# Side-chain choices in a minibinder against non-canonical purine NTP pyrophosphatase

The target is a non-canonical purine NTP pyrophosphatase, an enzyme that hydrolyses abnormal purine nucleotides.

Target sequence: MKIIFITTNKHKFEEVRDILKDYPIELEQLSMEYEENHDSGIEEIAGAAARKLATEIGKPIVLEDTGLFFEAYNNFPGALPKFVFNTIGYKGIFKLLEGESRKAYFKTIAAYCEPNKEPVLFGGIMRGGITNKIYNKDKEAMPYDRIFIPENESKTISSMTLEEKNALSQRAESFKKFGNYIVKKIKETKD

The binder is a helical miniprotein of 64 residues.

Starting sequence: MTDEERFEADKADMKERVRRLISAGRHFFVVIRALELLIELLFGTPEERRRIKREFDAYAGRFE

Folding the sequences together gives this model.
């Protein structure tokens, strides 16, 4: 089944393609920007975007929104980790968390939508902690992957292979639920 | 009150008030500006810290 993954992030696309490699899904990247409501949670952001874009494109789509939630700051940055990183950087994040709990979690919402239908949402959570220094700063990685150690692990995400990351990440949990939904949908259509 | 005692007190006050702005659901730009002032204080000289605290009090107070 051909499904368009709307993302400008090639790292996210490569991760999801690997996650879904054994599913009956033909994933195509469509790189486009879309507006997000800064005051909404990631479920509402992903759902609203999926509804709008599936209708505009006229084809089945999937997209995701990922949040990062610091225990010490009442779940800030929430839906806006990229904006916060671009504003205060690693240095700002380390200063904010100095002397505070470093507990955090990632949450991803995958939103699947067909044209003129309601979106279906799939969530995943990865708990862990923020480090006090940057790991693998010379390696290409998403910025927070260099400073996040998953619960029950001993190294940052940036120190993991794609296979290791996809075995434990919130994105893998979210998109496997999506993949399983498509398998069920295909079976129901054949009946 | 020493500069260090003042810094620790102001740091604790600003962190708690930023947490309250977040919990109150204040607009994202309000939270970001308050956070920027907190970060400037954390890197500031004693003179800069006093100015930054006054600016933070005036700014955050509008939204509390």
């Amino acid at each position: 089944m051909k499904i368009i993954f709307i993302t400008t992030n090639k790292h996210k696309f490569e991760e999801v393609r690997d996650i879904l490699k054994d599913y009956p899904i033909e994933l195509e990247q469509l790189s486009m920007e879309y507006e997000e409501n800064h005051d909404s949670g990631i479920e509402e952001i992903a759902g609203a975007a999926a509804r709008k874009l599936a209708t505009e494109i006229g084809k089945p789509i999937v997209l995701e929104d990922t949040g990062l939630f610091f225990e010490a700051y009442n779940n800030f940055p929430g839906a806006l980790p990229k904006f916060v990183f671009n504003t205060i950087g690693y240095k700002g994040i380390f200063k904010l968390l100095e002397g505070e709990s470093r507990k955090a979690y990632f949450k991803t919402i995958a939103a699947y939508c067909e044209p003129n239908k309601e979106p279906v949402l799939f969530g995943g959570i990865m708990r862990g902690g923020i480090t006090n220094k940057i790991y693998n700063k010379d390696k290409e990685a998403m910025p927070y992957d260099r400073i996040f150690i998953p619960e029950n692990e001993s190294k940052t995400i940036s120190s993991m292979t794609l296979e290791e990351k996809n075995a434990l990440s919130q994105r893998a949990e979210s998109f496997k639920k999506f993949g399983n939904y498509i398998v069920k949908k295909i079976k129901e259509t054949k009946d | 009150m020493t500069d260090e005692e003042r810094f620790e007190a102001d740091k604790a006050d600003m962190k708690e008030r930023v947490r309250r702005l977040i919990s109150a659901g204040r607009h994202f730009f309000v939270v970001i500006r308050a956070l920027e002032l907190l970060i400037e204080l954390l890197f500031g000289t004693p003179e800069e810290r006093r100015r930054i605290k006054r600016e933070f009090d005036a700014y955050a107070g509008r939204f509390e």

The site on the target has a hydrophobic middle, formed by F76, L80, F83, V84, I88, G92 and L96, with T87, K91 and K95 alongside. Loops add a more polar region that includes A72, Y73, N74, E98 and E100. The binder's first helix faces these loops, while its second lies along the hydrophobic surface. All structures and binding effects described here are computed predictions, not laboratory measurements.

Each design is made from the running best and compared with it, beginning with the starting sequence.

## 1. L35Y

With L35Y, the binder is predicted to bind far worse. L35 sits in the second helix against target F76 and L96, and with tyrosine there the binder can no longer be placed reliably. A large ring with a polar hydroxyl is probably more than this hydrophobic space can hold.

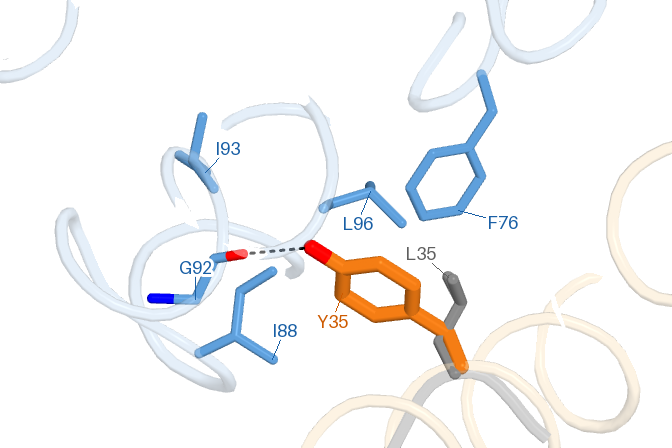
L35Y near target F76, I88 and L96, with the old side chain gray, the new one orange and target residues blue. Each close-up shows one of several predicted models, with close polar atoms joined by dashes; the text counts only contacts that most of the models share.

## 2. I39Y

The predicted effect of I39Y is negative. Binder I39, a turn further along the second helix, touches target I88, G92 and L96. Tyrosine keeps I88 and G92 but loses L96, and a new hydrogen bond from binder K15 to the L96 backbone does not compensate. A flat ring seems to fit here less well than a compact, branched side chain.

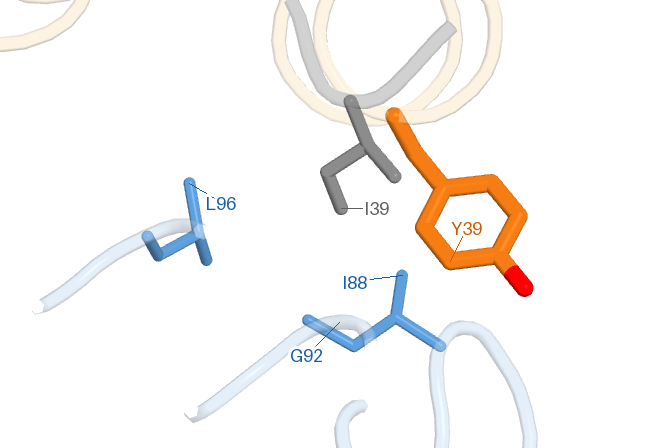
I39Y with target I88, G92 and L96.

## 3. E36M+I39T

E36M+I39T is predicted to be very harmful. Binder E36 originally rests against target T87, and I39 against I88, G92 and L96; the new design has no dependable binding arrangement. Threonine brings a hydroxyl into nonpolar surroundings, a plausible cost, but its effect cannot be separated from that of the methionine.

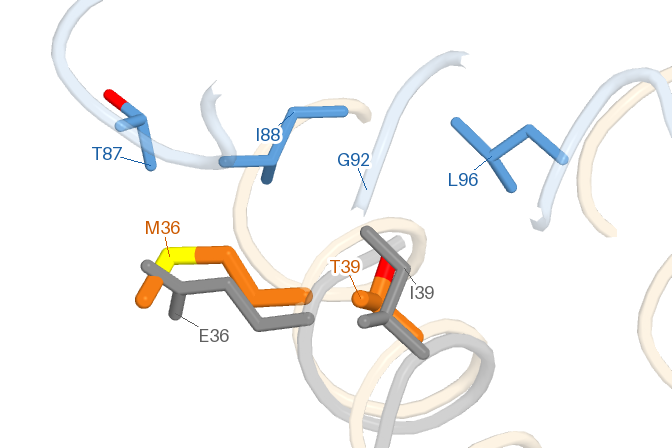
E36M+I39T with target T87, I88, G92 and L96.

## 4. F28L+F29L

The design carrying F28L+F29L is predicted to bind much worse. At the start of the second helix, binder F28 lies against target H38, L80 and F83, whereas F29 has no consistent partner. With both leucines, the binder's position becomes uncertain. Losing the broad aromatic face of F28 is a likely cause, although F29L may contribute.

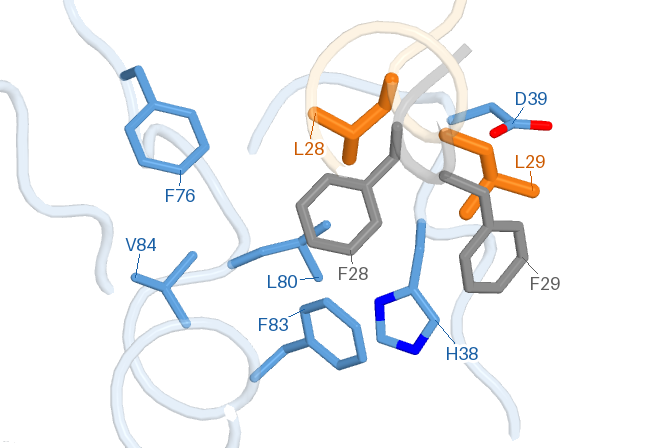
F28L+F29L with target H38, D39, F76, L80, F83 and V84.

## 5. K15V

K15V is predicted to be harmful. From the first helix, binder K15 makes a salt bridge with target E100 and a hydrogen bond to the backbone of E98. The valine design yields no trustworthy complex to inspect, but a short, uncharged side chain could supply neither interaction.

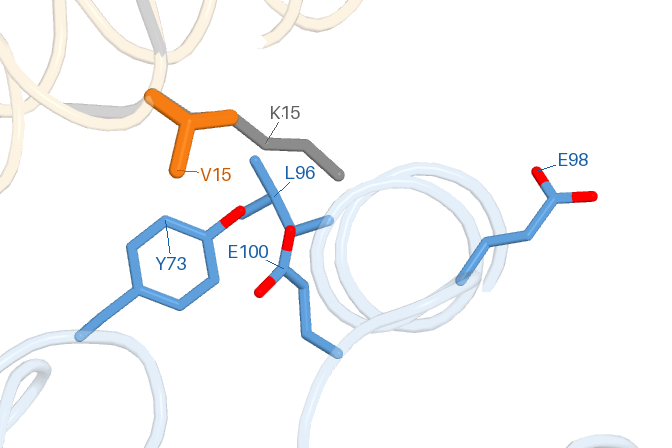
K15V with target Y73, L96, E98 and E100.

## 6. K15Y+R19L

For K15Y+R19L, the predicted effect is strongly negative. Binder R19 normally lies against target Y73, hydrogen-bonds to the A72 backbone and joins K15 in pairing with E100, while its own backbone bonds to N74. The substitutions remove both positive partners of E100, which may be why the binder finds no clear placement. Their separate costs are unknown.

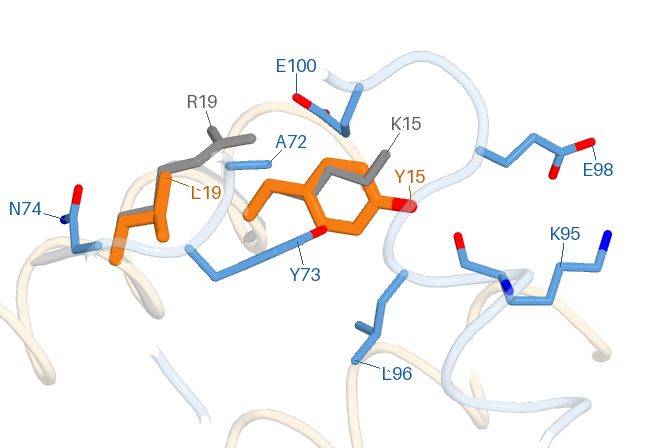
K15Y+R19L laid onto the earlier design's pose, near target A72, Y73, N74, E98 and E100.

## 7. R19E

R19E is predicted to make binding far worse. The arginine's links to target A72 and E100 rely on hydrogen-bond donors and a positive charge, and glutamate offers neither. No reliable arrangement emerges, perhaps also because the new acid repels E100. The starting sequence is still the running best.

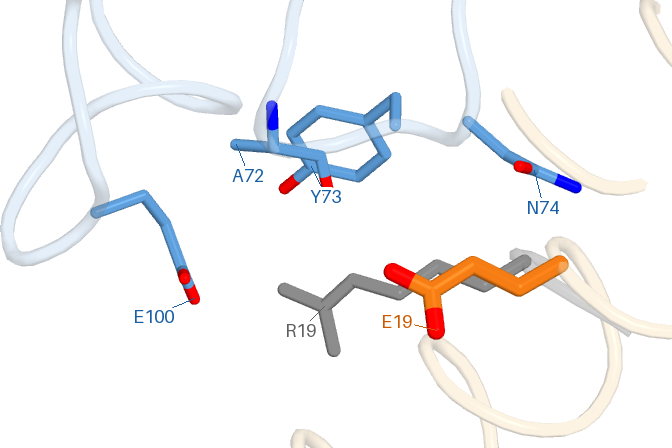
R19E with target A72, Y73, N74 and E100.

## 8. S23G+I39V

With S23G+I39V, the binder is predicted to bind better. In the first helix, S23 hydrogen-bonds to target N74, which glycine only grazes. Binder V39 retains the isoleucine's contacts with target I88, G92 and L96 despite being one carbon smaller, and binder F29 now reaches target H38.

Valine is hydrophobic, unlike threonine, and compact, unlike tyrosine, so it may let the helix settle more comfortably. This design alone cannot assign the credit, however. Both substitutions are carried forward in the new running best.

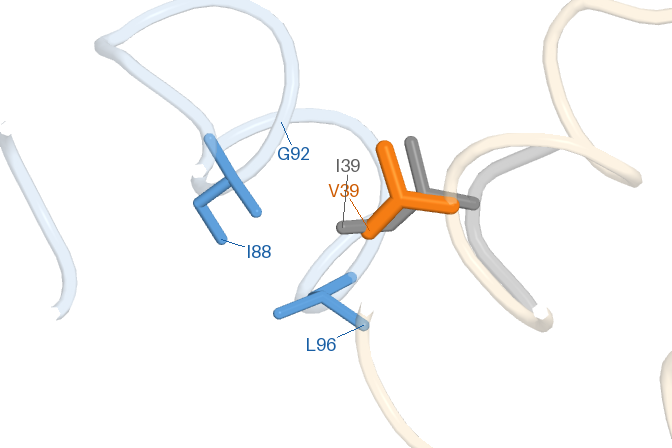
I39V with target I88, G92 and L96.

## 9. R19F+L35E

The predicted effect of R19F+L35E is strongly negative. Phenylalanine cannot reproduce the arginine's polar bonds to target A72 and E100, and glutamate puts a charge where leucine meets target F76 and L96. Burying an unpaired charge is generally costly. Either substitution could explain why the binder's placement is now unresolved.

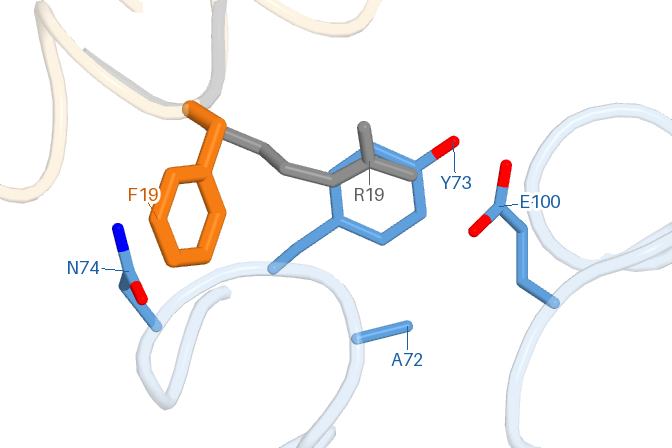
R19F laid onto the earlier design's pose, near target A72, Y73, N74 and E100.

## 10. R19Y+H27N

R19Y+H27N is predicted to be very harmful. Binder Y19 lies against target Y73 and N74 but lacks the arginine's hydrogen bonds and its salt bridge to E100. Binder K15 also loses its bond to the target E98 backbone.

In the loop between the binder's helices, H27 both leans on and hydrogen-bonds to target D39; asparagine keeps only the bond. Contacts are lost at both positions, so neither can take all the blame.

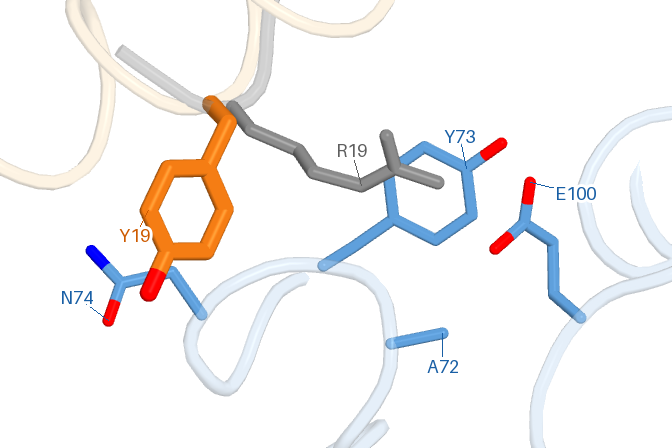
R19Y with target A72, Y73, N74 and E100.

## 11. E36H+F43Q

The E36H+F43Q design is predicted to bind worse. Binder position 36 trades its contact with target T87 for a faint one with I88. Binder F43 lies against target K91 and K95, whereas glutamine reaches only K91. A ring probably covers the lysines' hydrocarbon stems better, though the histidine may share responsibility.

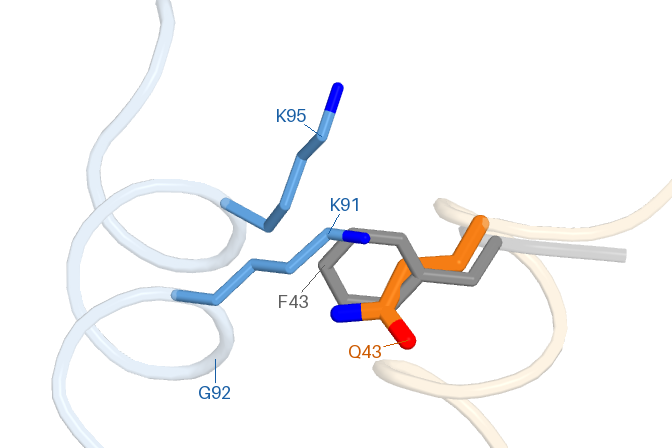
F43Q with target K91, G92 and K95.

## 12. L35V

With L35V, the binder is predicted to bind far better. Valine touches the same target residues as leucine, F76 and L96, so the contacts alone do not explain the gain. Together with the tyrosine result, it suggests a tight space where a smaller hydrophobic group lets the second helix sit better. L35V joins S23G+I39V in the running best.

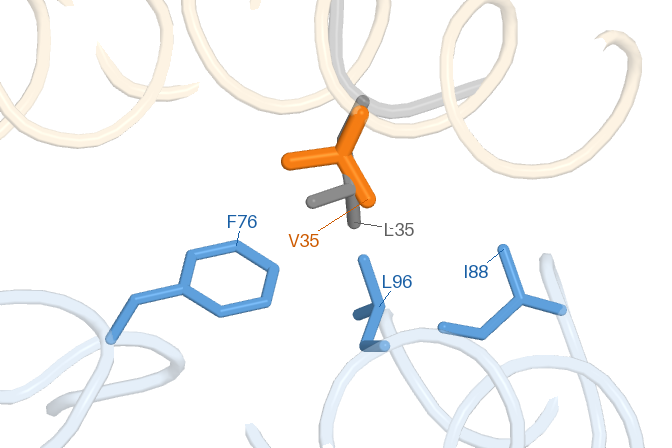
L35V with target F76, I88 and L96.

## 13. K15H

K15H has a strongly negative predicted effect. Histidine touches target Y73 and E100 and hydrogen-bonds to the A72 backbone, but gives up the lysine's bond to E98 and salt bridge to E100. Binder R19 gains contacts with target N74 while losing its own bridge to E100. The new contacts appear to be a poor exchange for those charge pairs.

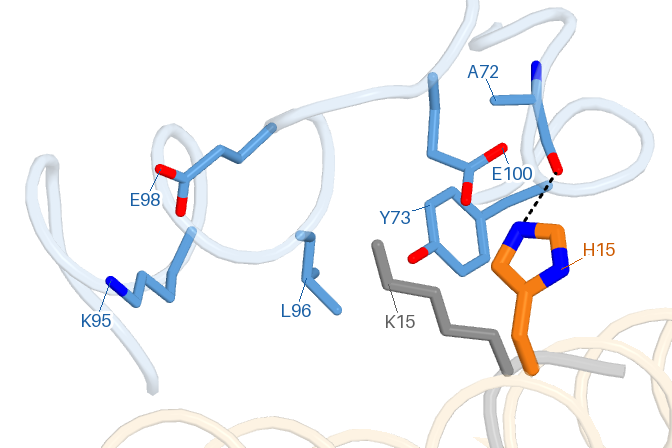
K15H with target A72, Y73, E98 and E100.

## 14. L42Y

L42Y is predicted to be harmless, with no clear benefit. Late in the second helix, tyrosine keeps the leucine's contact with target K95 and adds a hydrogen bond to its backbone. Elsewhere, binder V18 gains target Y73, but binder L38 loses target L96 and binder F43 loses target K91. These changes may cancel out, and the running best keeps L42.

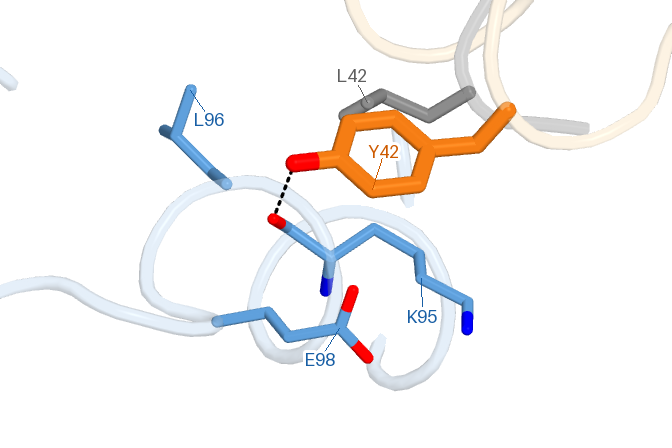
L42Y with target K95, L96 and E98.

## 15. F28Y

The F28Y design is predicted to bind about equally well. In the running best, binder F28 contacts target F76, L80, F83 and V84, and its backbone bonds to target D39. Tyrosine keeps that bond, L80 and F83, and exchanges F76 and V84 for target H38. Binder F29 and I32 lose touch with target F83 and T87, respectively. Retaining an aromatic ring may matter more than its exact partners. F28 stays.

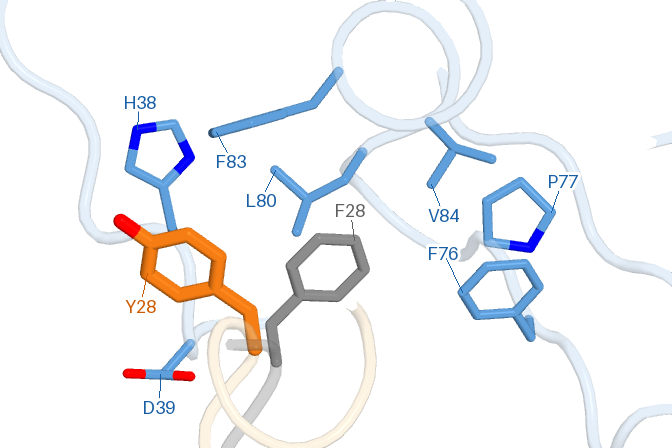
F28Y with target H38, D39, F76, L80, F83 and V84.

## 16. G23S

The predicted effect of G23S is neutral. Restoring serine replaces a glancing contact with a hydrogen bond to target N74, which apparently adds little, perhaps because water serves as well. This points to I39V as the source of the gain in design 8, with the caution that V35 is now present too. The running best retains G23.

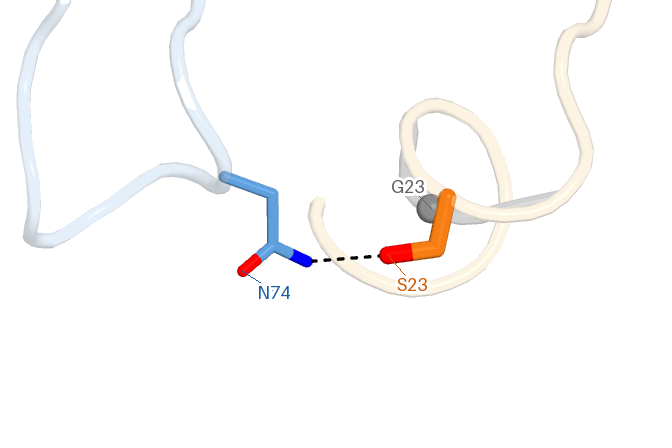
G23S with target N74.

## 17. R19Y

On its own, R19Y is predicted to be harmful. Tyrosine lies against target A72, Y73 and N74 and keeps the bond from its backbone to N74. The arginine's salt bridge to E100 and hydrogen bond to A72 disappear, and binder K15 again loses its bond to target E98. Added packing seems unable to replace this polar network. The larger penalty in design 10 could reflect H27N, although that design also differs at position 35.

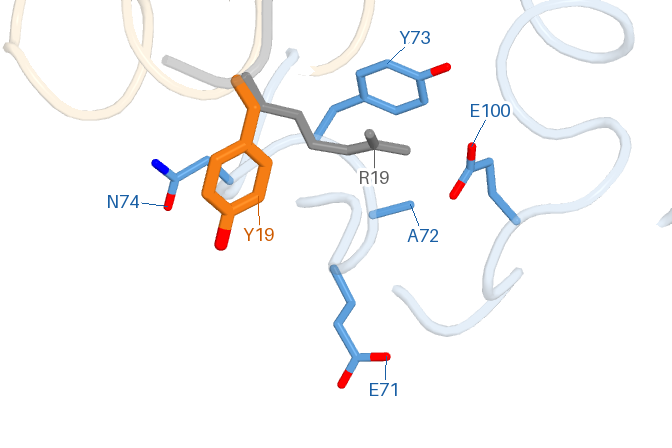
R19Y with target E71, A72, Y73, N74 and E100.

## The overall best design

Design 12, which carries S23G+L35V+I39V, ranks best and is predicted to bind far better than the starting sequence, with a confidently modelled interface.

Final sequence: MTDEERFEADKADMKERVRRLIGAGRHFFVVIRAVELLVELLFGTPEERRRIKREFDAYAGRFE

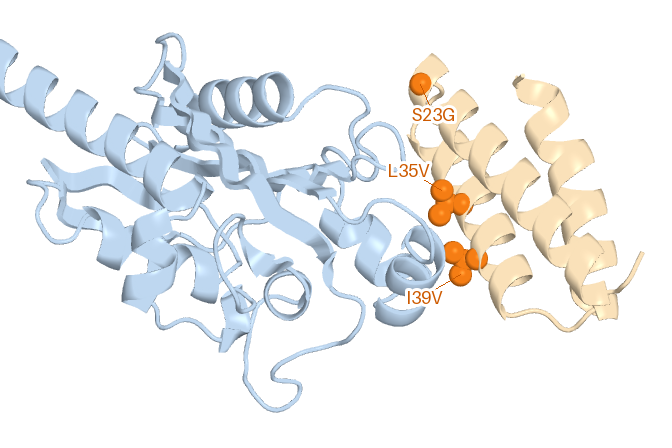
The whole final complex, with the target pale blue, the binder pale orange and the substitutions S23G+L35V+I39V as orange spheres.

## What this target wants from a binder

The predictions favor small, branched hydrophobic side chains at binder positions 35 and 39, facing target F76, I88, G92 and L96. The best design has valine at both, with the more direct evidence at 35. Tyrosine is disfavored at either, and designs placing a polar or charged group there fare badly, though each carries another substitution. Binder I22, V31, I32 and L38 complete the modelled hydrophobic face but are not varied.

At the polar loops, the predictions favor long, positive side chains: binder K15 and R19, which pair with target E100 and bond to nearby backbone. Every design that replaces either is predicted to bind worse, even when it makes new contacts.

Toward the edges, the predictions favor an aromatic residue at binder position 28 and, on the weaker evidence of paired substitutions, keeping H27, E36 and F43. Position 23 accepts glycine or serine, and position 42 leucine or tyrosine. The main things to avoid are bulk or polarity in the middle of the second helix and loss of positive charge beside target E100.